The target is the hydrogenase maturation factor HypA, from the Bacteroidota/Chlorobiota group.

Target sequence: MHELSIVLNIIDIAESEAVKAGAVAVKRIELDIGKLSTVEPMAFDFAWKQAVRSTMLEHAERVTNYVSGKGRCTECGTVFGMNELYDPCPACGSFLSEVIEGRELQVKSINIDS

Starting nanobody, numbered sequentially along the chain: DVQLVESGGGLVQPGGSLRLSCAASGFTFEDYNMGWFRQAPGKEREFIGTILNEFYLIWYAVSEKGRFTISRDNSKNTLYLQMNSLRPEDTAVYYCARASGGRRSLDFDYWGQGTLVTVSS

Co-folded model of the target and the binder:
Amino acid sequence: MHELSIVLNIIDIAESEAVKAGAVAVKRIELDIGKLSTVEPMAFDFAWKQAVRSTMLEHAERVTNYVSGKGRCTECGTVFGMNELYDPCPACGSFLSEVIEGRELQVKSINIDS
Amino acid sequence: DVQLVESGGGLVQPGGSLRLSCAASGFTFEDYNMGWFRQAPGKEREFIGTILNEFYLIWYAVSEKGRFTISRDNSKNTLYLQMNSLRPEDTAVYYCARASGGRRSLDFDYWGQGTLVTVSS
């Protein structure tokens, strides 16, 4: 159920910004969600559709960008694509890496037309 | 006593980078949404962005520029602002802020003393 909690937090952010701008509705919202995050896309879509009812986002266009994983090996410095956390470095086999992309969870933009 | 202490400000040339830190004490840091503000001379305080305690969800009010990154380390009770490709218009006092607790937590009601960033060519 953490997808619902995430969705509710996104709605709270967007409504707060719309109220500050004196708007009555949000027109468009763009999200970045990393593929290495714990967010499951279908569960997120379901939670979103239910949660936006009777909110300022009920009729908003939602664009969700799923960001591919990318890591940097801490042993040899190779940058590589990651499909799962702790994928081994393809150059040296090390499991020690820094995730540099794919953990995003952010609101990228909110479009308000008051 | 709630304390938010910003550091890492200074003089930097255009195109440079700075990492600001905000050391938090006097409250359970991991339970609060945190944010960054700035105030340029003669201007109103400007909201930069927030990072929530839940799932570290981030909103960048100025993220359209792509130059700033907010992060937090709950083990160190520290909030960060990485600023890249700095410009003279980024010259301001930068403030760490704590949201009022819980739900509806984009209402910031506590700010630190600020750290001055000067971008000078």
């Amino acid at each position: 159920m953490h997808e619902l909690s995430i969705v509710l937090n996104i709605i709270d952010i967007a409504e707060s910004e719309a109220v500050k701008a004196g708007a009555v509705a949000v027109k468009r919202i763009e999200l970045d969600i990393g593929k290495l995050s714990t967010v499951e896309p279908m569960a997120f879509d379901f939670a979103w559709k239910q949660a936006v009812r009777s909110t300022m986002l009920e009729h908003a266009e939602r664009v969700t960008n799923y960001v591919s994983g990318k890591g940097r090996c801490t042993e040899c410095g190779t940058v590589f694509g990651m499909n799962e956390l702790y994928d081994p470095c393809p150059a040296c086999g090390s499991f020690l890496s820094e995730v540099i992309e794919g953990r995003e969870l952010q609101v990228k933009s909110i479009n308000i037309d008051s | 006593d709630v304390q938010l202490v910003e550091s890492g400000g200074g003089l930097v040339q255009p195109g440079g980078s700075l990492r600001l830190s905000c050391a938090a004490s006097g409250f359970t840091f991991e339970d609060y949404n945190m944010g960054w503000f700035r105030q340029a001379p003669g201007k109103e305080r400007e909201f930069i962005g927030t990072i929530l305690n839940e799932f570290y969800l981030i909103w960048y009010a100025v993220s359209e520029k792509g130059r700033f990154t907010i992060s937090r380390d709950n083990s160190k009770n520290t909030l960060y602002l990485q600023m890249n490709s700095l410009r003279p218009e980024d010259t301001a006092v930068y403030y760490c802020a704590r949201a009022s607790g819980g739900r509806r937590s984009l209402d910031f009601d506590y700010w630190g003393q600020g750290t001055l960033v000067t971008v000078s060519s």

Every structure and change in binding here is predicted, not measured.

## Step 1: F29L+L52V

Binder L52 rests on target N9 and I13, while binder F29 makes no steady contact. Should we prioritize F29L+L52V when choosing binders to make?

No, predicted binding falls, and the starting design remains the parent. The variant has no reliable placement on the target. Valine may be too short to reach the target helix, though either replacement could be responsible.

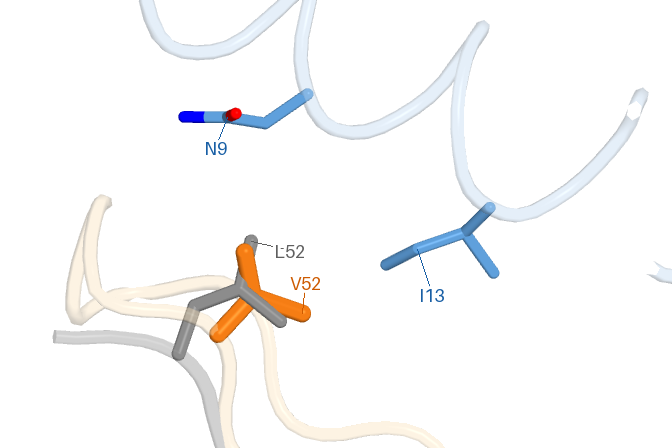
L52V overlaid on the parent's pose, with the old side chain gray, the new one orange, and target N9 and I13 blue. Each close-up shows one of several predicted models, with close polar atoms joined by dashes; the description keeps to bonds found in a majority of the models.

## Step 2: L57E+L106I

Binder L57 nestles among target N9, I10, I13, L105 and Q106, and binder L106 touches target I13. Does L57E+L106I improve on the parent?

No, predicted binding declines sharply, and no dependable complex emerges. Burying a charged glutamate in a largely hydrophobic groove is a likely cost.

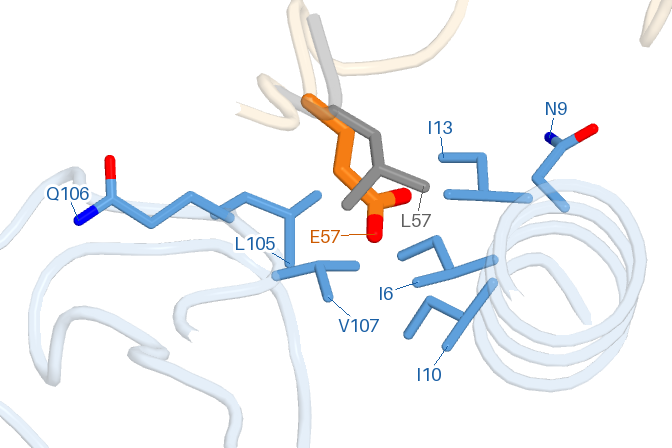
L57E overlaid on the parent's pose, among target I6, N9, I10, I13, L105, Q106 and V107.

## Step 3: F55M+L106I

Binder F55 lies against target H2 and I6, and binder L106 against target I13. Would F55M+L106I be preferred for engaging the target?

No, the parent is predicted to bind far better. The variant's position is uncertain. Flexible methionine may be a poor substitute for a flat ring, but L106I, shared with step 2, is also suspect.

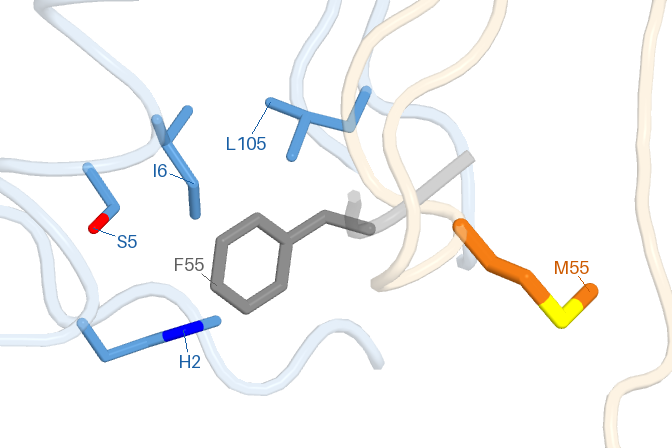
F55M beside target H2, S5, I6 and L105.

## Step 4: L52S+F55Q

Suppose we swap in L52S+F55Q, where the leucine covers target N9 and I13 and the phenylalanine covers target H2 and I6. Is that an upgrade?

No, it is a large predicted downgrade, without a trustworthy pose. Two polar side chains probably give up much of the hydrophobic cover along the helix.

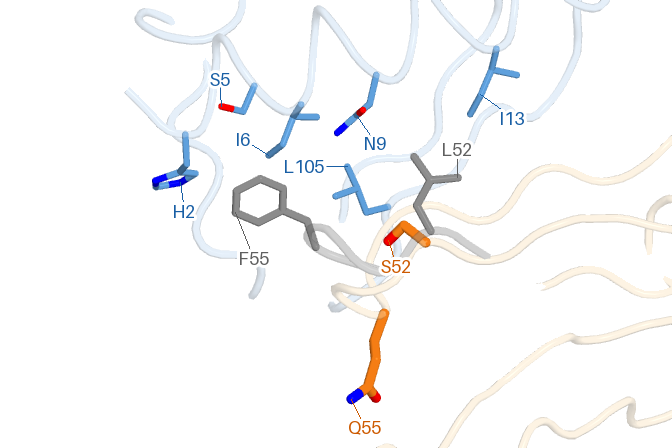
L52S+F55Q overlaid on the parent's pose, near target H2, I6, N9 and I13.

## Step 5: F55I+W59R

Binder W59 spans target I13, E17, V107 and I110, while binder F55 meets target H2 and I6. Does F55I+W59R deserve priority?

No, computed binding drops steeply, and the binder cannot be placed reliably. Arginine could in principle pair with target E17, but losing both aromatic surfaces probably outweighs any such gain.

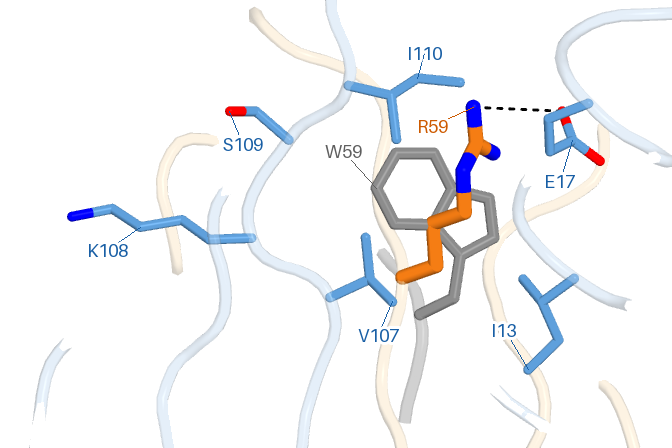
W59R near target I13, E17, V107 and I110.

## Step 6: F55Y+S105P

Binder F55 still sits on target H2 and I6, and binder S105 has no steady partner. Compared with the parent, does F55Y+S105P bind better?

Yes, predicted binding improves, and this becomes the parent. Y55 keeps the ring's contacts and adds target S5. P105 reaches target I13, while binder L106 shifts from target I13 to E17. Tyrosine may extend the aromatic contact and proline may stiffen CDR3, but their contributions cannot be separated.

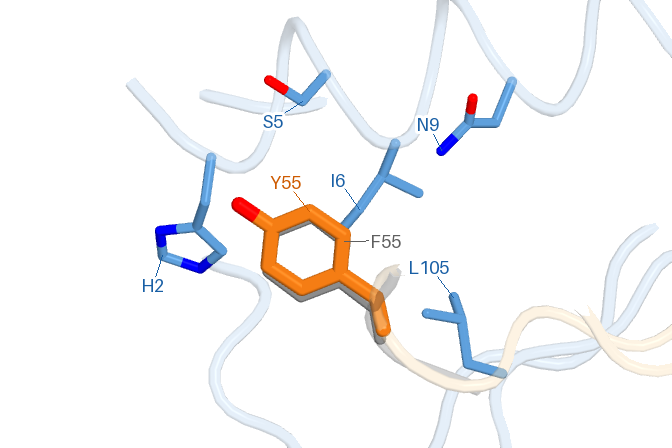
F55Y beside target H2, S5, I6, N9 and L105.

## Step 7: I58L+R104K

The backbone of binder I58 hydrogen-bonds to that of target L105 and V107, while binder R104 has no lasting contact. Would we favor I58L+R104K over the new parent?

No, the parent is expected to bind far better. No reliable pose is found, and the old contacts do not explain why two conservative replacements cost so much.

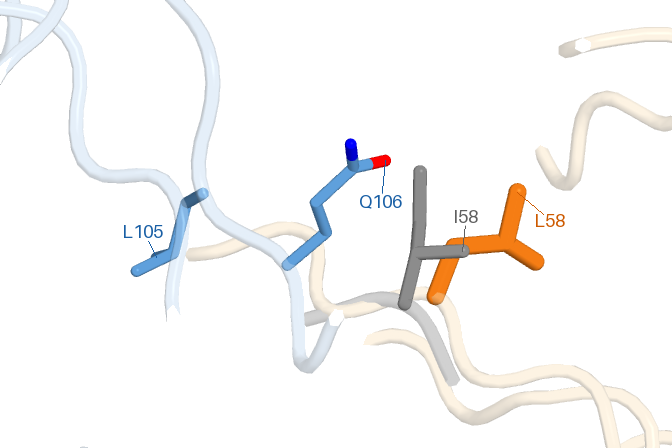
I58L beside target L105 and Q106.

## Step 8: L52I+R104K

Imagine making L52I+R104K, changing the leucine on target N9 and I13 and the unengaged arginine. Would binding benefit?

No, the prediction is a severe downgrade, with the complex unresolved. Isoleucine branches closer to the backbone and may fit the helix poorly, although R104K has now appeared in two large losses.

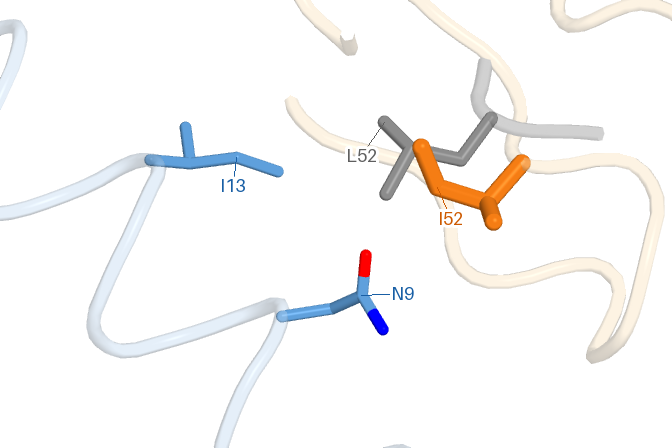
L52I beside target N9 and I13.

## Step 9: F29I+Y56G

Binder F29 has no steady hold on the target, and binder Y56 only grazes target L105. Should F29I+Y56G move up our list?

No, predicted binding falls a long way, leaving no convincing pose. Lost contacts hardly explain this, so altered loop shape is one possibility.

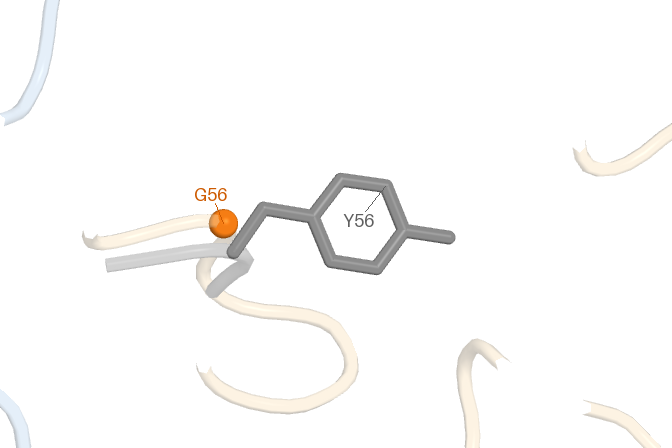
Y56G, with no target residue close enough to be drawn.

## Step 10: I58L+F108Y

Binder I58 pairs with target L105 and V107 through its backbone, and binder F108 makes no regular contact. Is binding improved with I58L+F108Y?

No, it declines greatly in the prediction, and the placement is uncertain. I58L is common to this step and step 7, but it has a companion each time, so the cause remains open.

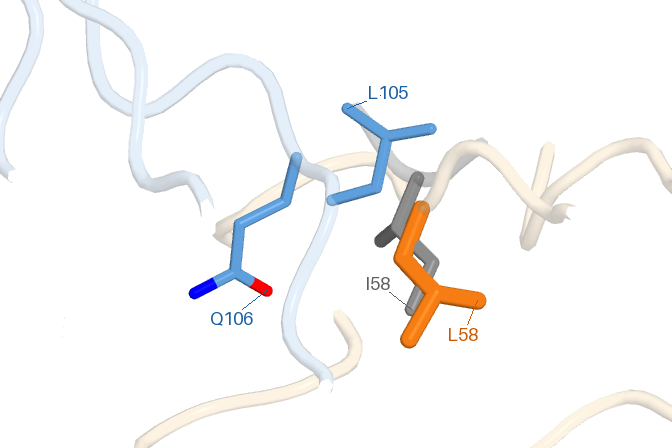
I58L next to target L105 and Q106.

## Step 11: Y55F+P105G

Binder Y55 touches target H2, S5 and I6, and binder P105 touches target I13. Is Y55F+P105G the better choice for engaging HypA?

No, the parent's modelled binding is far stronger, and the variant lacks a credible pose. Phenylalanine is compatible with the starting interface, which casts suspicion on glycine loosening CDR3, though the lost hydroxyl may matter too.

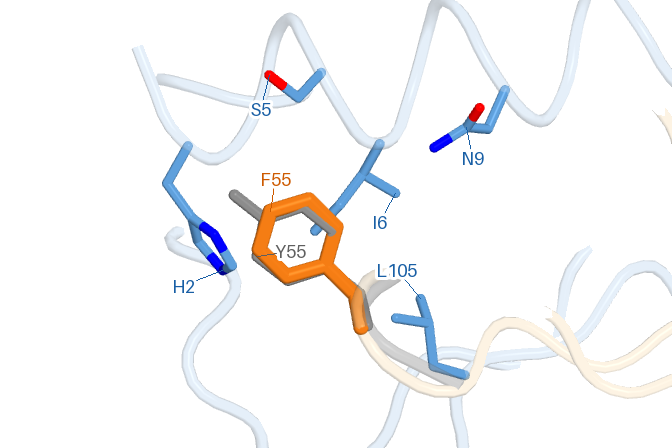
Y55F beside target H2, S5, I6, N9 and L105.

## Step 12: E30S+L52I

Suppose we try E30S+L52I, where the glutamate has no steady target contact and the leucine leans on target N9 and I13. Is this an upgrade?

No, it is a major computed downgrade, with no settled pose. Every variant lacking binder L52 has lost ground, suggesting that leucine's shape matters, though none changes it alone.

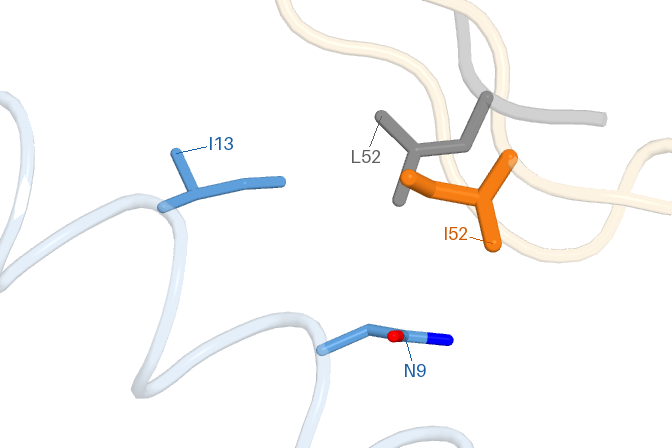
L52I next to target N9 and I13.

## Step 13: W59T+L106T

Binder W59 now covers target I13, E17, V107, S109 and I110 and hydrogen-bonds to E17. Binder L106 meets target S16 and E17. Should we put W59T+L106T first?

No, expected binding falls heavily, and no firm pose remains. Threonine is probably too small to bridge helix and strand as tryptophan does.

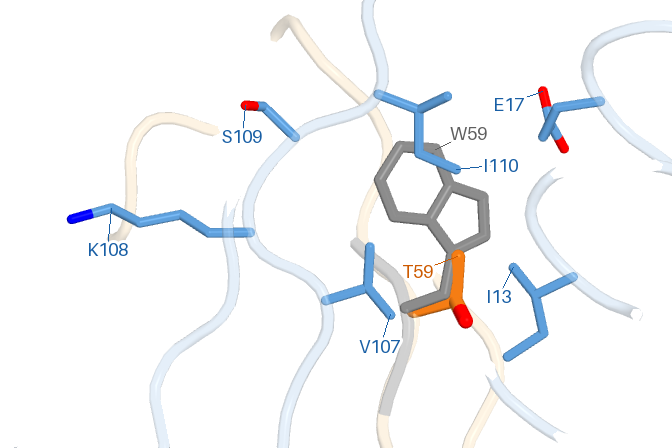
W59T overlaid on the parent's pose, near target I13, E17, V107, S109 and I110.

## Step 14: R103Y+L106I

Binder R103 hydrogen-bonds to target N9 and forms a salt bridge with target D12, while binder L106 rests on target S16 and E17. Does R103Y+L106I improve binding?

No, predicted binding is far weaker, and new contacts cannot be assigned. Tyrosine lacks the charge for the salt bridge, a plausible cost, but L106I again clouds the attribution.

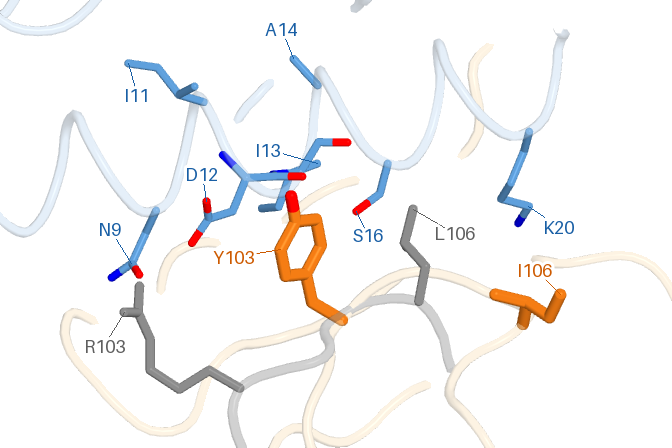
R103Y+L106I overlaid on the parent's pose, near target N9, D12, I13, S16 and K20.

## Step 15: Y56G+I58L

Binder Y56 brushes target L105, and binder I58 makes backbone hydrogen bonds with target L105 and V107. Would Y56G+I58L be preferred over the parent?

Yes, it is predicted to bind better, and both replacements are carried forward. L58 keeps the backbone bonds and adds packing on target Q106. G56 still only brushes target L105, and binder E54 loses its hydrogen bond to target N9.

Each replacement has appeared in large losses with other partners. Perhaps glycine gives CDR2 the freedom to accommodate leucine, or perhaps those partners caused the losses.

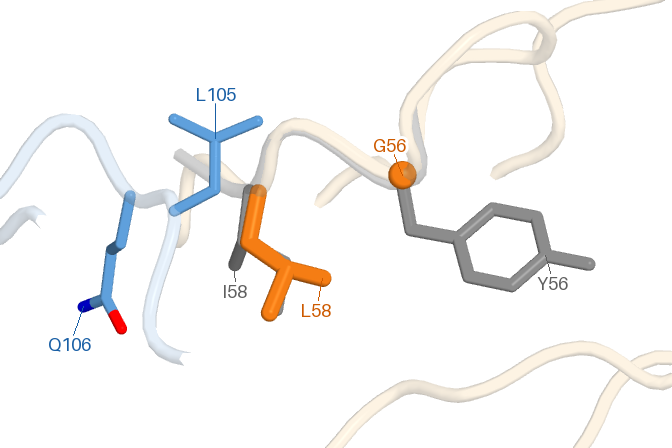
Y56G+I58L beside target L105 and Q106.

## Step 16: L58K+P105G

In this parent, binder L58 pairs with the target strand and touches target Q106, while binder P105 lies against target D12. If we swap in L58K+P105G, is that an upgrade?

No, it is a predicted downgrade. K58 preserves both the backbone bonds and the packing, but G105 has no steady contact. That points toward the loss of proline, without clearing lysine.

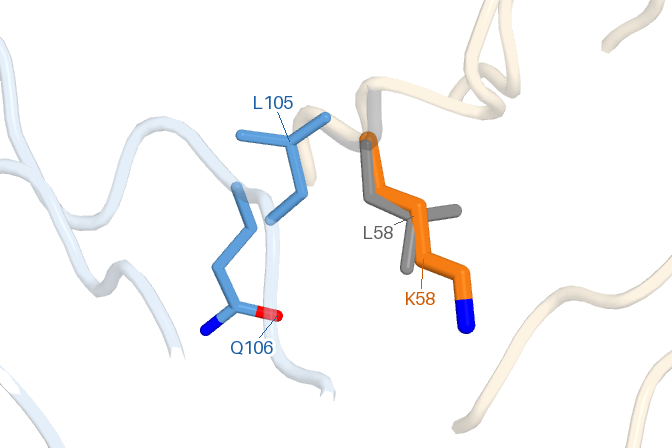
L58K beside target L105 and Q106.

## Step 17: S100I+G101K

Neither S100 nor G101 of the binder touches the target consistently. Should we prioritize S100I+G101K?

Yes, predicted binding rises, and both replacements are kept. Neither new residue makes steady contact, but binder R103 gains packing against target D12. The effect may be indirect, through the shape of CDR3.

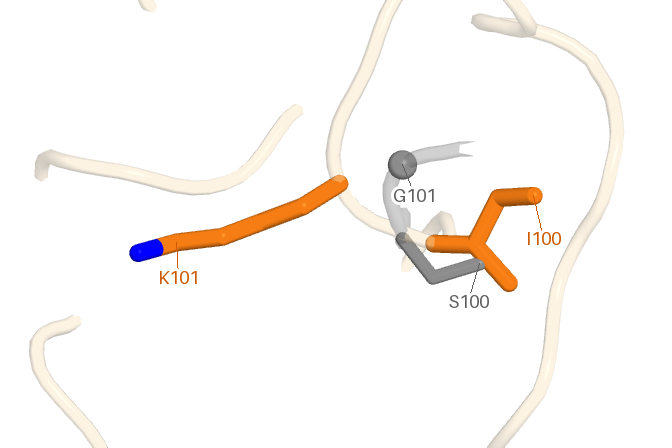
S100I+G101K, with no target residue close enough to be drawn.

## What does HypA want from a binder?

The best design carries F55Y+Y56G+I58L+S100I+G101K+S105P. It is predicted to bind far better than the start, with a confidently modelled interface.

Final sequence: DVQLVESGGGLVQPGGSLRLSCAASGFTFEDYNMGWFRQAPGKEREFIGTILNEYGLLWYAVSEKGRFTISRDNSKNTLYLQMNSLRPEDTAVYYCARAIKGRRPLDFDYWGQGTLVTVSS

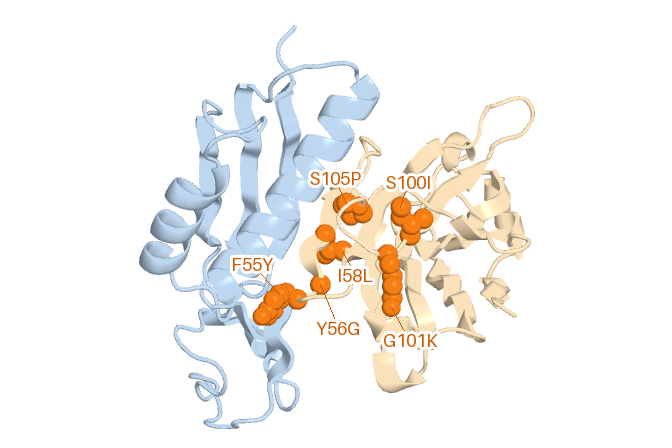
The whole final complex, with the target pale blue, the binder pale orange, and side chains that differ from the start as orange spheres.

The predictions favor a largely hydrophobic CDR2 laid across the target's helix and strand. They favor leucine at binder 52, over target N9 and I13, and at binder 57, in the groove. Binder 55 suits an aromatic ring against target H2 and I6, and binder 59 suits a tryptophan reaching from target I13 and E17 to V107 and I110. Binder 58 holds the strand through its backbone, with leucine favored in the company of G56.

In CDR3, the predictions favor arginine at 103 opposite target D12, proline at 105 against target D12 and I13, and leucine at 106 against target S16 and E17. The binder's I100 and K101 appear to help indirectly as a pair.

They disfavor charge in the groove, smaller or polar substitutes for the hydrophobic anchors, isoleucine at binder 52 or 106, and glycine at binder 105. Because every replacement comes with a partner, these preferences are inferred from combinations.